Q: A lone phenylalanine sits among the leucines, isoleucines and methionines of this site on Giardia intestinalis calmodulin.

The target is: MAAEVFCAFDRNGSGYLTLQELCEALESIGCDVTMDRAGSLLSIIDGNNDGKIQLCEFEQLLYILQHADLACDESVLFYAIDLDRSGSISTNELHSILTKAGINCSQKRVEQLMNRICGREMDYVEFMRLMKIVRQCLKLCITNQMASSTTHEHV

The starting minibinder is: EEEEEEEEEERRRRAIREFIEKLIKFLEKRIEKAEGDENDKLILAFMLALIFAIRLARKFGPEEIRRLQKFANKKFGQ

Co-folded model of the target and the binder:
């Protein structure tokens, strides 16, 4: 299915789609996604996208469009990093993604963290729960900064 | 006009850097105070938040991204 659509829109047989060809391919299968939105999703999948969409990236994009709540960036991120499309993030997948992001945490450290919190794999519910903790911490950080500014009246 | 736009962009970048520094200090205090499973939850949550920021934060410049990466490697790269 995905490979057939990809080949149909890779008109010169280059092995990749342009962003315009990608949007045409998505429209052909009923996905009404703007060029800006498609580009944004591709950036989440692979930050070094040079405007050439390979089959693997097209497949991952379809996975996101099929499963994610597109109004929720955390939901999109989960499906963007679920590379084997199993519905959960393995320790190996998380370690790989951290490494690509320039975070050199050891495989063993990632395993220890995940085993204590969610086991060998992190499902969608646990991922979203962890992201909620992040949002709550950011809210507290902002609130504390505002409180500090208010109490700083003695100068 | 071009000088005004460059000055405004520099103010925005400076504000982002200041926010990142405050956020890093806040996170360090939370991680140091947390114990057991709460500590591990915070570390894992902030690793995910860093991935989120790096992948979704198109407005961060290379310097801000390097600063976040340096923080993560210092605290999580054992």
């Amino acid at each position: 299915m995905a490979a057939e659509v990809f080949c149909a829109f890779d008109r010169n047989g280059s092995g990749y789609l342009t962003l315009q060809e990608l949007c045409e391919a998505l429209e052909s299968i009923g996905c009404d996604v703007t060029m800006d939105r498609a580009g944004s999703l591709l950036s989440i999948i692979d930050g070094n996208n040079d405007g050439k969409i390979q089959l693997c990236e097209f497949e991952q994009l379809l996975y996101i469009l099929q499963h994610a709540d597109l109004a929720c960036d955390e939901s999109v991120l989960f499906y963007a990093i679920d590379l084997d499309r199993s519905g959960s993030i393995s320790t190996n997948e998380l370690h790989s993604i951290l490494t690509k992001a320039g975070i050199n945490c050891s495989q063993k450290r990632v395993e220890q963290l995940m085993n204590r919190i969610c086991g060998r794999e992190m499902d969608y519910v646990e991922f979203m729960r962890l992201m909620k903790i992040v949002r709550q911490c950011l809210k507290l950080c902002i609130t504390n900064q505002m409180a500090s500014s208010t109490t700083h009246e003695h100068v | 006009e071009e000088e005004e736009e460059e000055e405004e962009e520099e103010r925005r970048r400076r504000a982002i850097r200041e926010f990142i520094e405050k956020l890093i200090k806040f996170l360090e205090k939370r991680i140091e105070k947390a114990e057991g499973d709460e500590n591990d939850k915070l570390i894992l949550a902030f690793m995910l938040a860093l991935i989120f920021a790096i992948r979704l934060a198109r407005k961060f410049g290379p310097e801000e991204i390097r600063r976040l990466q340096k923080f993560a490697n210092k605290k999580f790269g054992q």

How do they fit together?

A: Every structure and effect described here comes from computer prediction, not measurement. The binder's second helix lies along the hydrophobic site, its first meets the target around Leu138, and its third touches the target's Gly102 to Asn104 loop. Each candidate mutates the working design, the best binder so far.

Q: What is your estimate for p.Leu42Phe with p.Leu50Met: stronger, weaker or unchanged binding?

A: Weaker, by this estimate. In the second helix, Leu42 grazes target Ile133 and Leu50 rests against target Ile103. The candidate has no reliable placement, so neither mutation can be singled out.

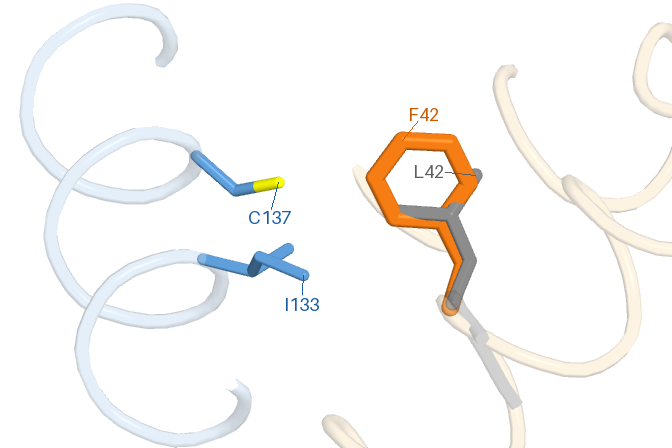
Binder p.Leu42Phe near target Ile133 and Cys137, with the old side chain gray, the new orange and target residues blue. These views use one predicted model apiece and draw its polar contacts as dashes; the text goes by what most predictions agree on, which may be fewer bonds.

Q: How do p.Asp40Glu and p.Ala45Leu affect recognition of the target?

A: Predicted recognition suffers. In the second helix, Asp40 forms a salt bridge with target Arg116, and Ala45 fits against target Leu130 and Ile133. Longer side chains may crowd these spots, though the new arrangement is uncertain.

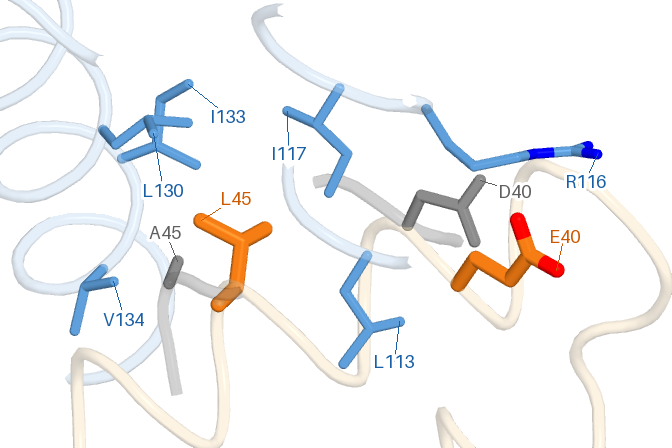
Mutations p.Asp40Glu and p.Ala45Leu near target Arg116, Leu130 and Ile133.

Q: Say whether p.Phe46Pro with p.Asn73Gln raises binding.

A: It doesn't; it lowers predicted binding. Phe46 originally brushes target Val134, and Asn73 hydrogen-bonds to the target backbone at Gly102 and Asn104. No dependable complex emerges, perhaps because proline disrupts the second helix.

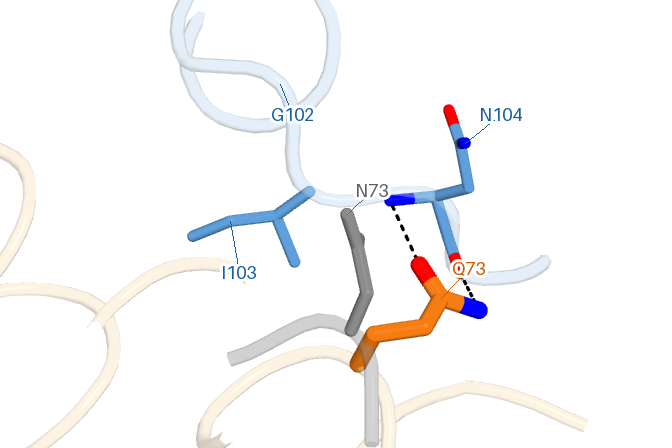
Mutation p.Asn73Gln near target Gly102, Ile103 and Asn104.

Q: What do p.Phe19Tyr and p.Arg30Met do to the bound state?

A: The modelled bound state is greatly stabilised, and this becomes the working design. In the first helix, the ring at 19 moves from target Ile142 to Leu138, while Met30 gives up arginine's faint contacts with target Cys137 and Leu140. Binder Arg58 gains hydrogen bonds to the target backbone at Ser43 and Ile45, though some packing elsewhere is lost. The binder may be settling differently, but the credit cannot be divided.

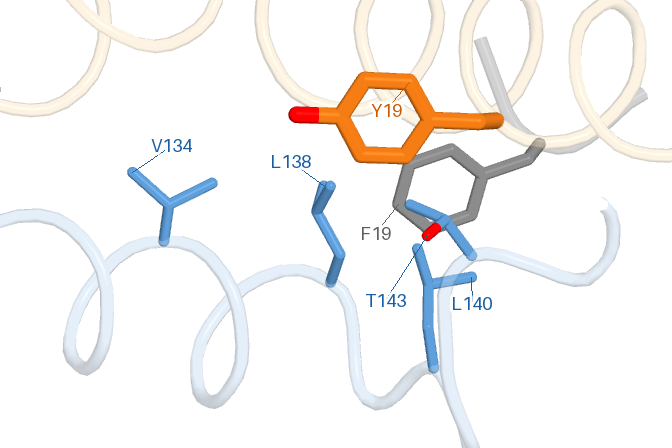
Mutation p.Phe19Tyr near target Leu138 and Leu140, with the old binder overlaid on the new pose.

Q: Evaluate p.Tyr19Ile with p.Phe26Met against the working design.

A: It is expected to underperform badly. Ile19 meets target Ile142 instead of Leu138, and Met26 trades target Leu138 for Leu140. Binder Phe46 also loses its packing, suggesting that these first-helix rings help seat the neighbouring helix.

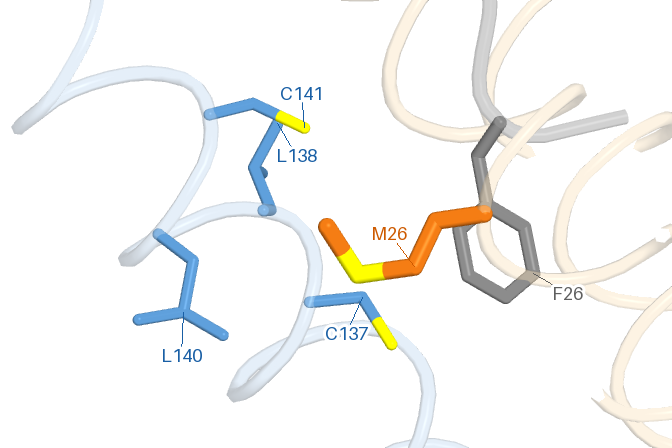
Mutation p.Phe26Met near target Cys137, Leu138 and Leu140.

Q: Would you estimate that p.Phe46Ser with p.Ile51Leu strengthens, weakens or preserves binding?

A: Preserves it, by this estimate, so the working design stays. Ser46 loses the ring's contacts with target Val134 and Cys137, while Leu51 keeps target Ile97 and swaps Leu98 for Ile81. These second-helix changes may be harmless or may offset each other.

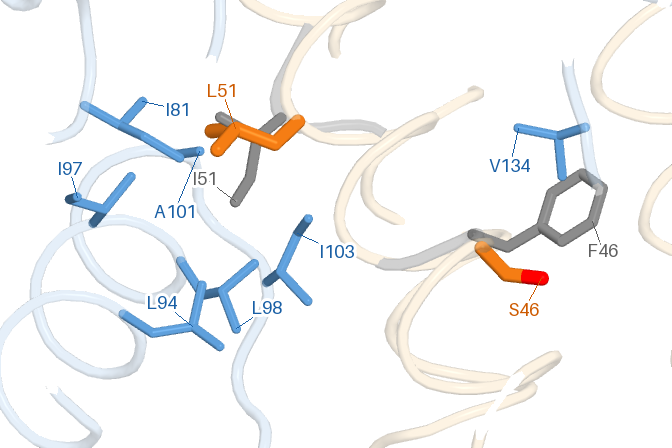
Mutations p.Ile51Leu and p.Phe46Ser near target Ile81, Ile97, Leu98 and Val134.

Q: Help me understand recognition with p.Glu18Arg and p.Met47Leu.

A: Computed recognition suffers severely. Glu18, in the first helix, has no stable partner, whereas Met47, in the second, nestles against target Leu98, Cys105 and Leu113. The candidate cannot be placed with confidence, leaving the cause open.

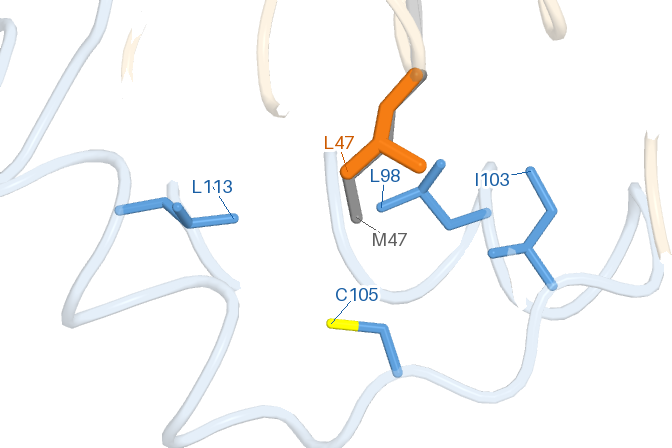
Mutation p.Met47Leu near target Leu98, Cys105 and Leu113.

Q: Does p.Ile43Glu with p.Met47Leu raise binding?

A: It does, in the prediction, and both enter the working design. Glu43, in the second helix, keeps contact with target Leu113 and adds a salt bridge to target Arg109, which binder Asp40 now also engages. Leu47 retains only target Leu98. Charge pairing plausibly drives the gain, although Glu43 is not tested alone.

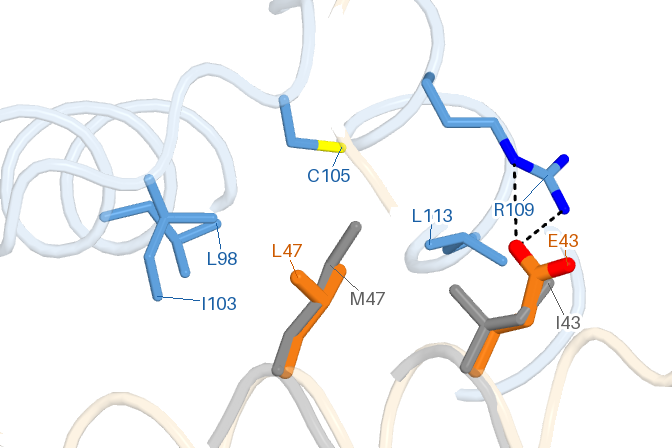
Mutations p.Met47Leu and p.Ile43Glu near target Leu98, Arg109 and Leu113.

Q: How would you characterise the bound state with p.Glu38Trp and p.Phe46Tyr?

A: It is predicted to be strongly destabilised. Trp38, in a loop, loses glutamate's faint contact with target Arg109. Tyr46 keeps target Val134 but leaves Cys137 and Leu138, so its hydroxyl may suit this nonpolar patch poorly.

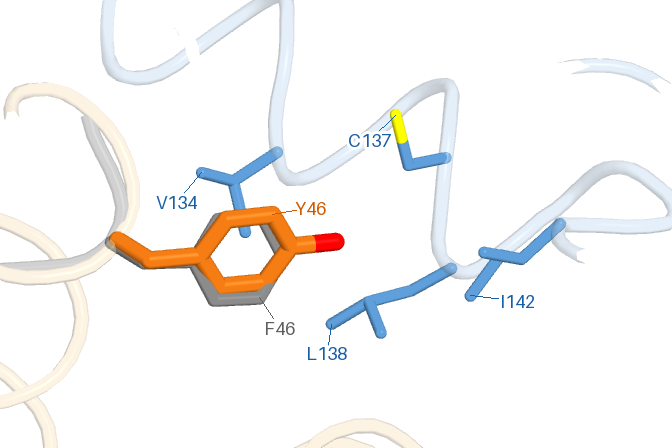
Mutation p.Phe46Tyr near target Val134, Cys137 and Leu138.

Q: How does p.Lys41Arg with p.Leu56Ile compare with the working design?

A: It is expected to fall far short. In the second helix, Arg41 gains a salt bridge to target Glu126 but loses target Leu130. Position 56 has no lasting target contact either way, so contacts hardly explain so large a drop.

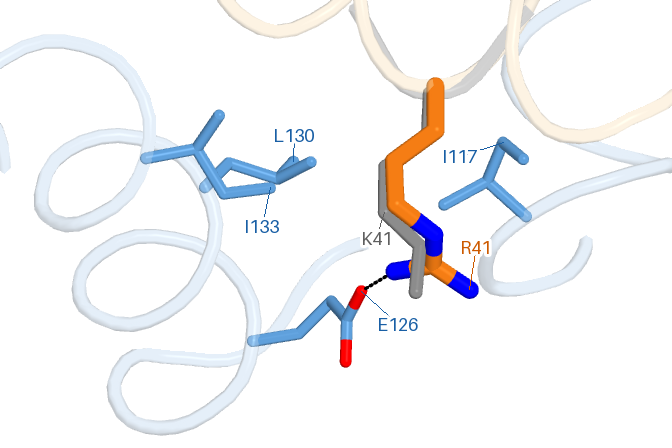
Mutation p.Lys41Arg near target Ile117, Glu126, Leu130 and Ile133.

Q: What is your best estimate for p.Lys22Val with p.Glu38Gln?

A: Binding weakens, by this estimate. Lys22, in the first helix, lies along target Leu138 and Leu140; valine keeps the former but shifts to target Cys141 and Ile142. Gln38 has no steady partner. Valine's poorer helix propensity or the lost charge near target Arg109 could contribute.

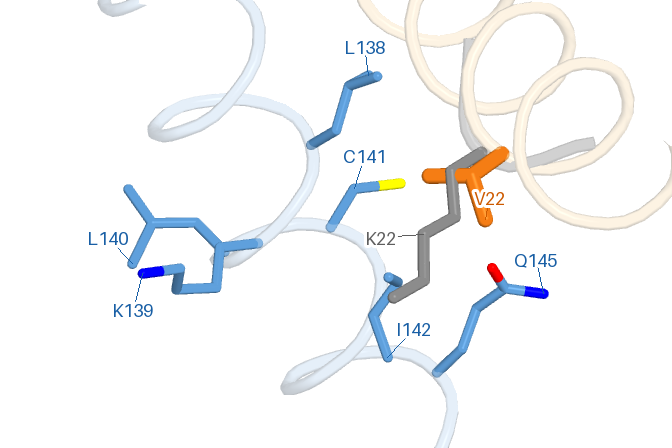
Mutation p.Lys22Val near target Leu138, Leu140, Cys141 and Ile142.

Q: What happens to recognition with p.Glu18Arg and p.Tyr19Ile?

A: Predicted recognition suffers greatly. Tyr19 lies against target Leu138 and Leu140, whereas Ile19 only skims target Ile142 and Gln145, and Arg18 scarcely reaches the latter. Binder Lys22 and Phe26 also leave target Leu138, suggesting that the first helix slips.

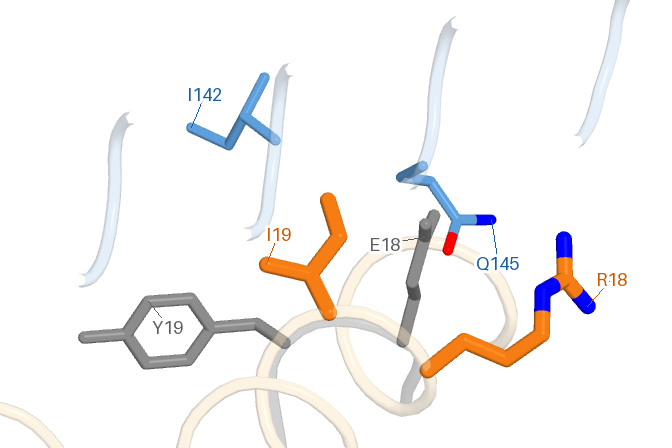
Mutations p.Tyr19Ile and p.Glu18Arg near target Ile142 and Gln145, with the old binder overlaid on the new pose.

Q: Say whether p.Glu18Arg with p.Lys41Arg raises binding.

A: It doesn't; predicted binding is flat, and neither is kept. Arg18 finds no stable partner, and Arg41 again exchanges target Leu130 for Glu126. Both seem tolerable here, which casts suspicion on their earlier companions p.Tyr19Ile and p.Leu56Ile.

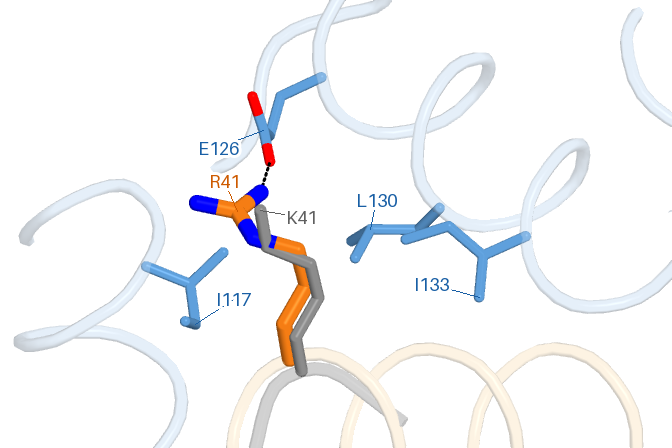
Mutation p.Lys41Arg beside target Glu126 and Leu130.

Q: What is the impact of p.Lys41Arg with p.Arg55Met on the bound state?

A: The modelled bound state is destabilised. Arg41 behaves as before. Met55, in the second helix, touches target Ile44 and Leu77 but cannot make arginine's hydrogen bond to the Ile44 backbone. Binder Arg58 also loses its bond to target Ser43, so missing polar contacts are the likely cost.

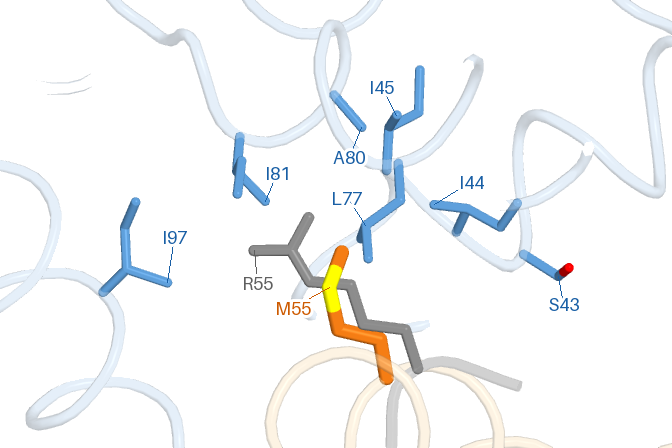
Mutation p.Arg55Met near target Ser43, Ile44 and Leu77.

Q: Weigh p.Tyr19Ile with p.Lys59Arg against the working design.

A: It is expected to underperform by a wide margin. Arg59 preserves the second helix's hydrogen bond to target Ser40. Ile19 keeps target Leu138 but loses Leu140, and binder Lys22, Phe26 and Phe46 all shed packing, again implicating the missing tyrosine.

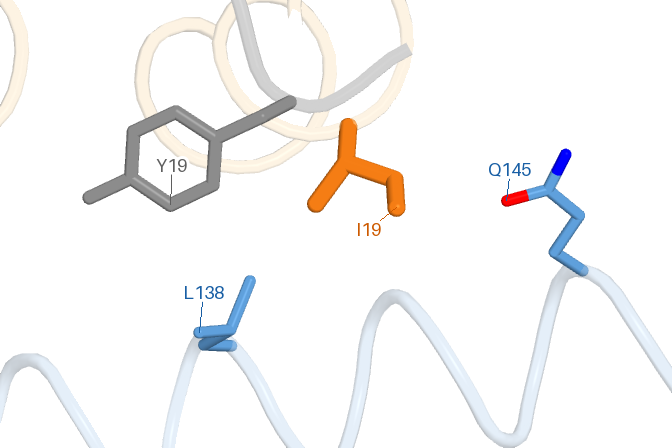
Mutation p.Tyr19Ile near target Leu138 and Gln145, with the old binder overlaid on the new pose.

Q: Does p.Ala49Gly with p.Arg55Met strengthen, weaken or preserve binding?

A: Weakens it, by this estimate. Gly49 lacks the methyl group that meets target Val134 and may loosen the second helix. The backbone bonds to target Ile44 and Ser43 disappear again, so Met55 alone might account for the decline.

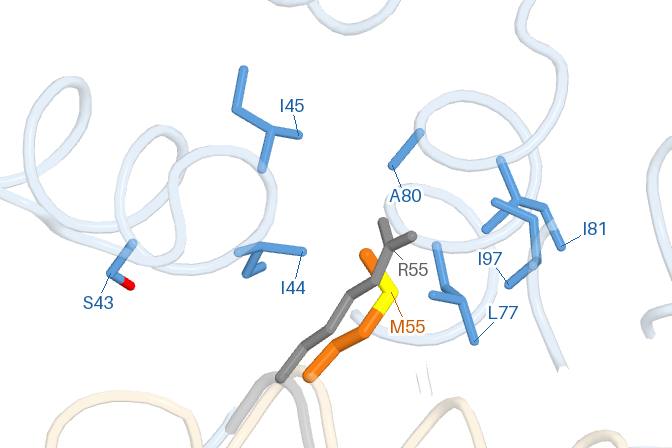
Mutation p.Arg55Met beside target Ser43, Ile44 and Leu77.

Q: How does recognition respond to p.Phe26Met with p.Asp37Tyr?

A: Computed recognition suffers. Met26 keeps target Cys137 but trades Leu138 for Cys141, while Tyr37, in a loop, gains contacts with target Arg116 and Ile117. That extra packing apparently cannot make up for removing the ring or the acidic charge.

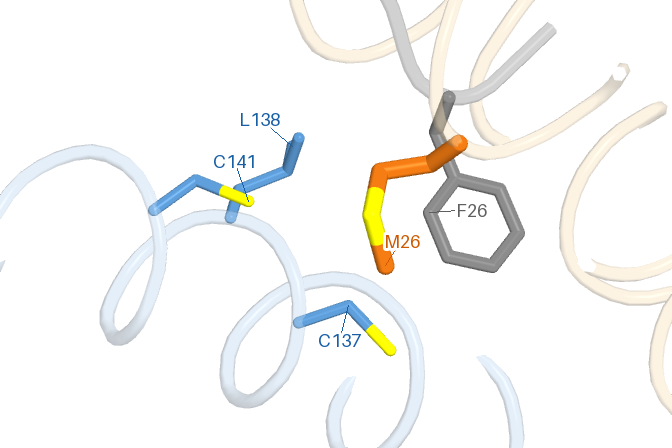
Mutation p.Phe26Met near target Cys137, Leu138 and Cys141.

Q: Do p.Glu43Trp and p.Phe76Gln raise binding?

A: They don't; they sharply lower predicted binding. Trp43 still touches target Leu113 but forfeits the salt bridge to target Arg109. Gln76, in the third helix, settles against target Cys105. The lost charge pair is a plausible cause, though not isolated.

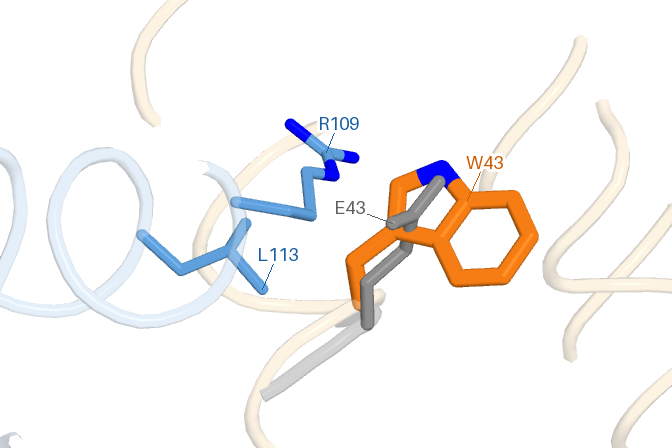
Mutation p.Glu43Trp near target Arg109 and Leu113.

Q: How do p.Glu9Lys and p.Asn73Val affect the bound state?

A: It is heavily destabilised in the prediction. Lys9 removes a like-charge encounter between the first helix and target Asp36. However, Val73 cannot reproduce asparagine's hydrogen bonds to target Gly102 and Asn104, and binder Gln78 loses its backbone bond to the latter. Those losses probably outweigh any relief.

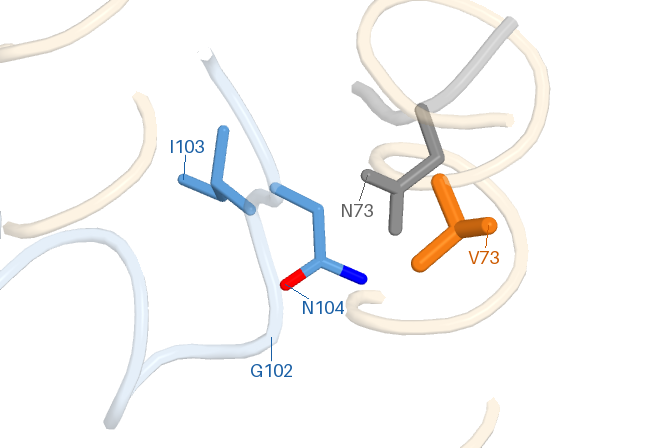
Mutation p.Asn73Val near target Gly102, Ile103 and Asn104.

Q: Which design is best overall?

A: The one carrying p.Phe19Tyr, p.Arg30Met, p.Ile43Glu and p.Met47Leu. Its interface is confidently modelled, and it is predicted to bind far better than the start.

Its sequence is: EEEEEEEEEERRRRAIREYIEKLIKFLEKMIEKAEGDENDKLELAFLLALIFAIRLARKFGPEEIRRLQKFANKKFGQ

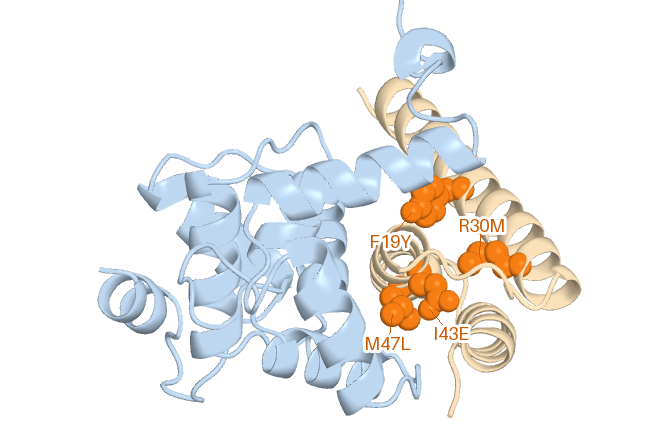
The final complex, with the target pale blue, the binder pale orange and mutated side chains as orange spheres.

Q: What does this target want from a binder?

A: The predictions favour a central helix with a hydrophobic face. Binder Leu44 and Leu48 cover target Met122 and Leu130, with Leu48 reaching that lone phenylalanine, Phe127. Binder Leu47 and Ile51 meet target Leu98, and binder Phe52 meets target Leu77 and Met131. For binder positions 44, 48 and 52, the evidence is contacts alone.

Around that core, they favour aromatic rings at binder Tyr19 and Phe26 against target Leu138, and acids at binder Asp40 and Glu43 facing the target's arginines. They also favour side chains that hydrogen-bond to the target backbone, as binder Arg55, Arg58 and Asn73 do.

They disfavour, in the binder, isoleucine at 19 or 56, methionine at 26, proline or tyrosine at 46, and nonpolar replacements at 43, 55 or 73. Because the mutations come in pairs, each preference is an inference. An added contact or salt bridge does not by itself ensure better predicted binding.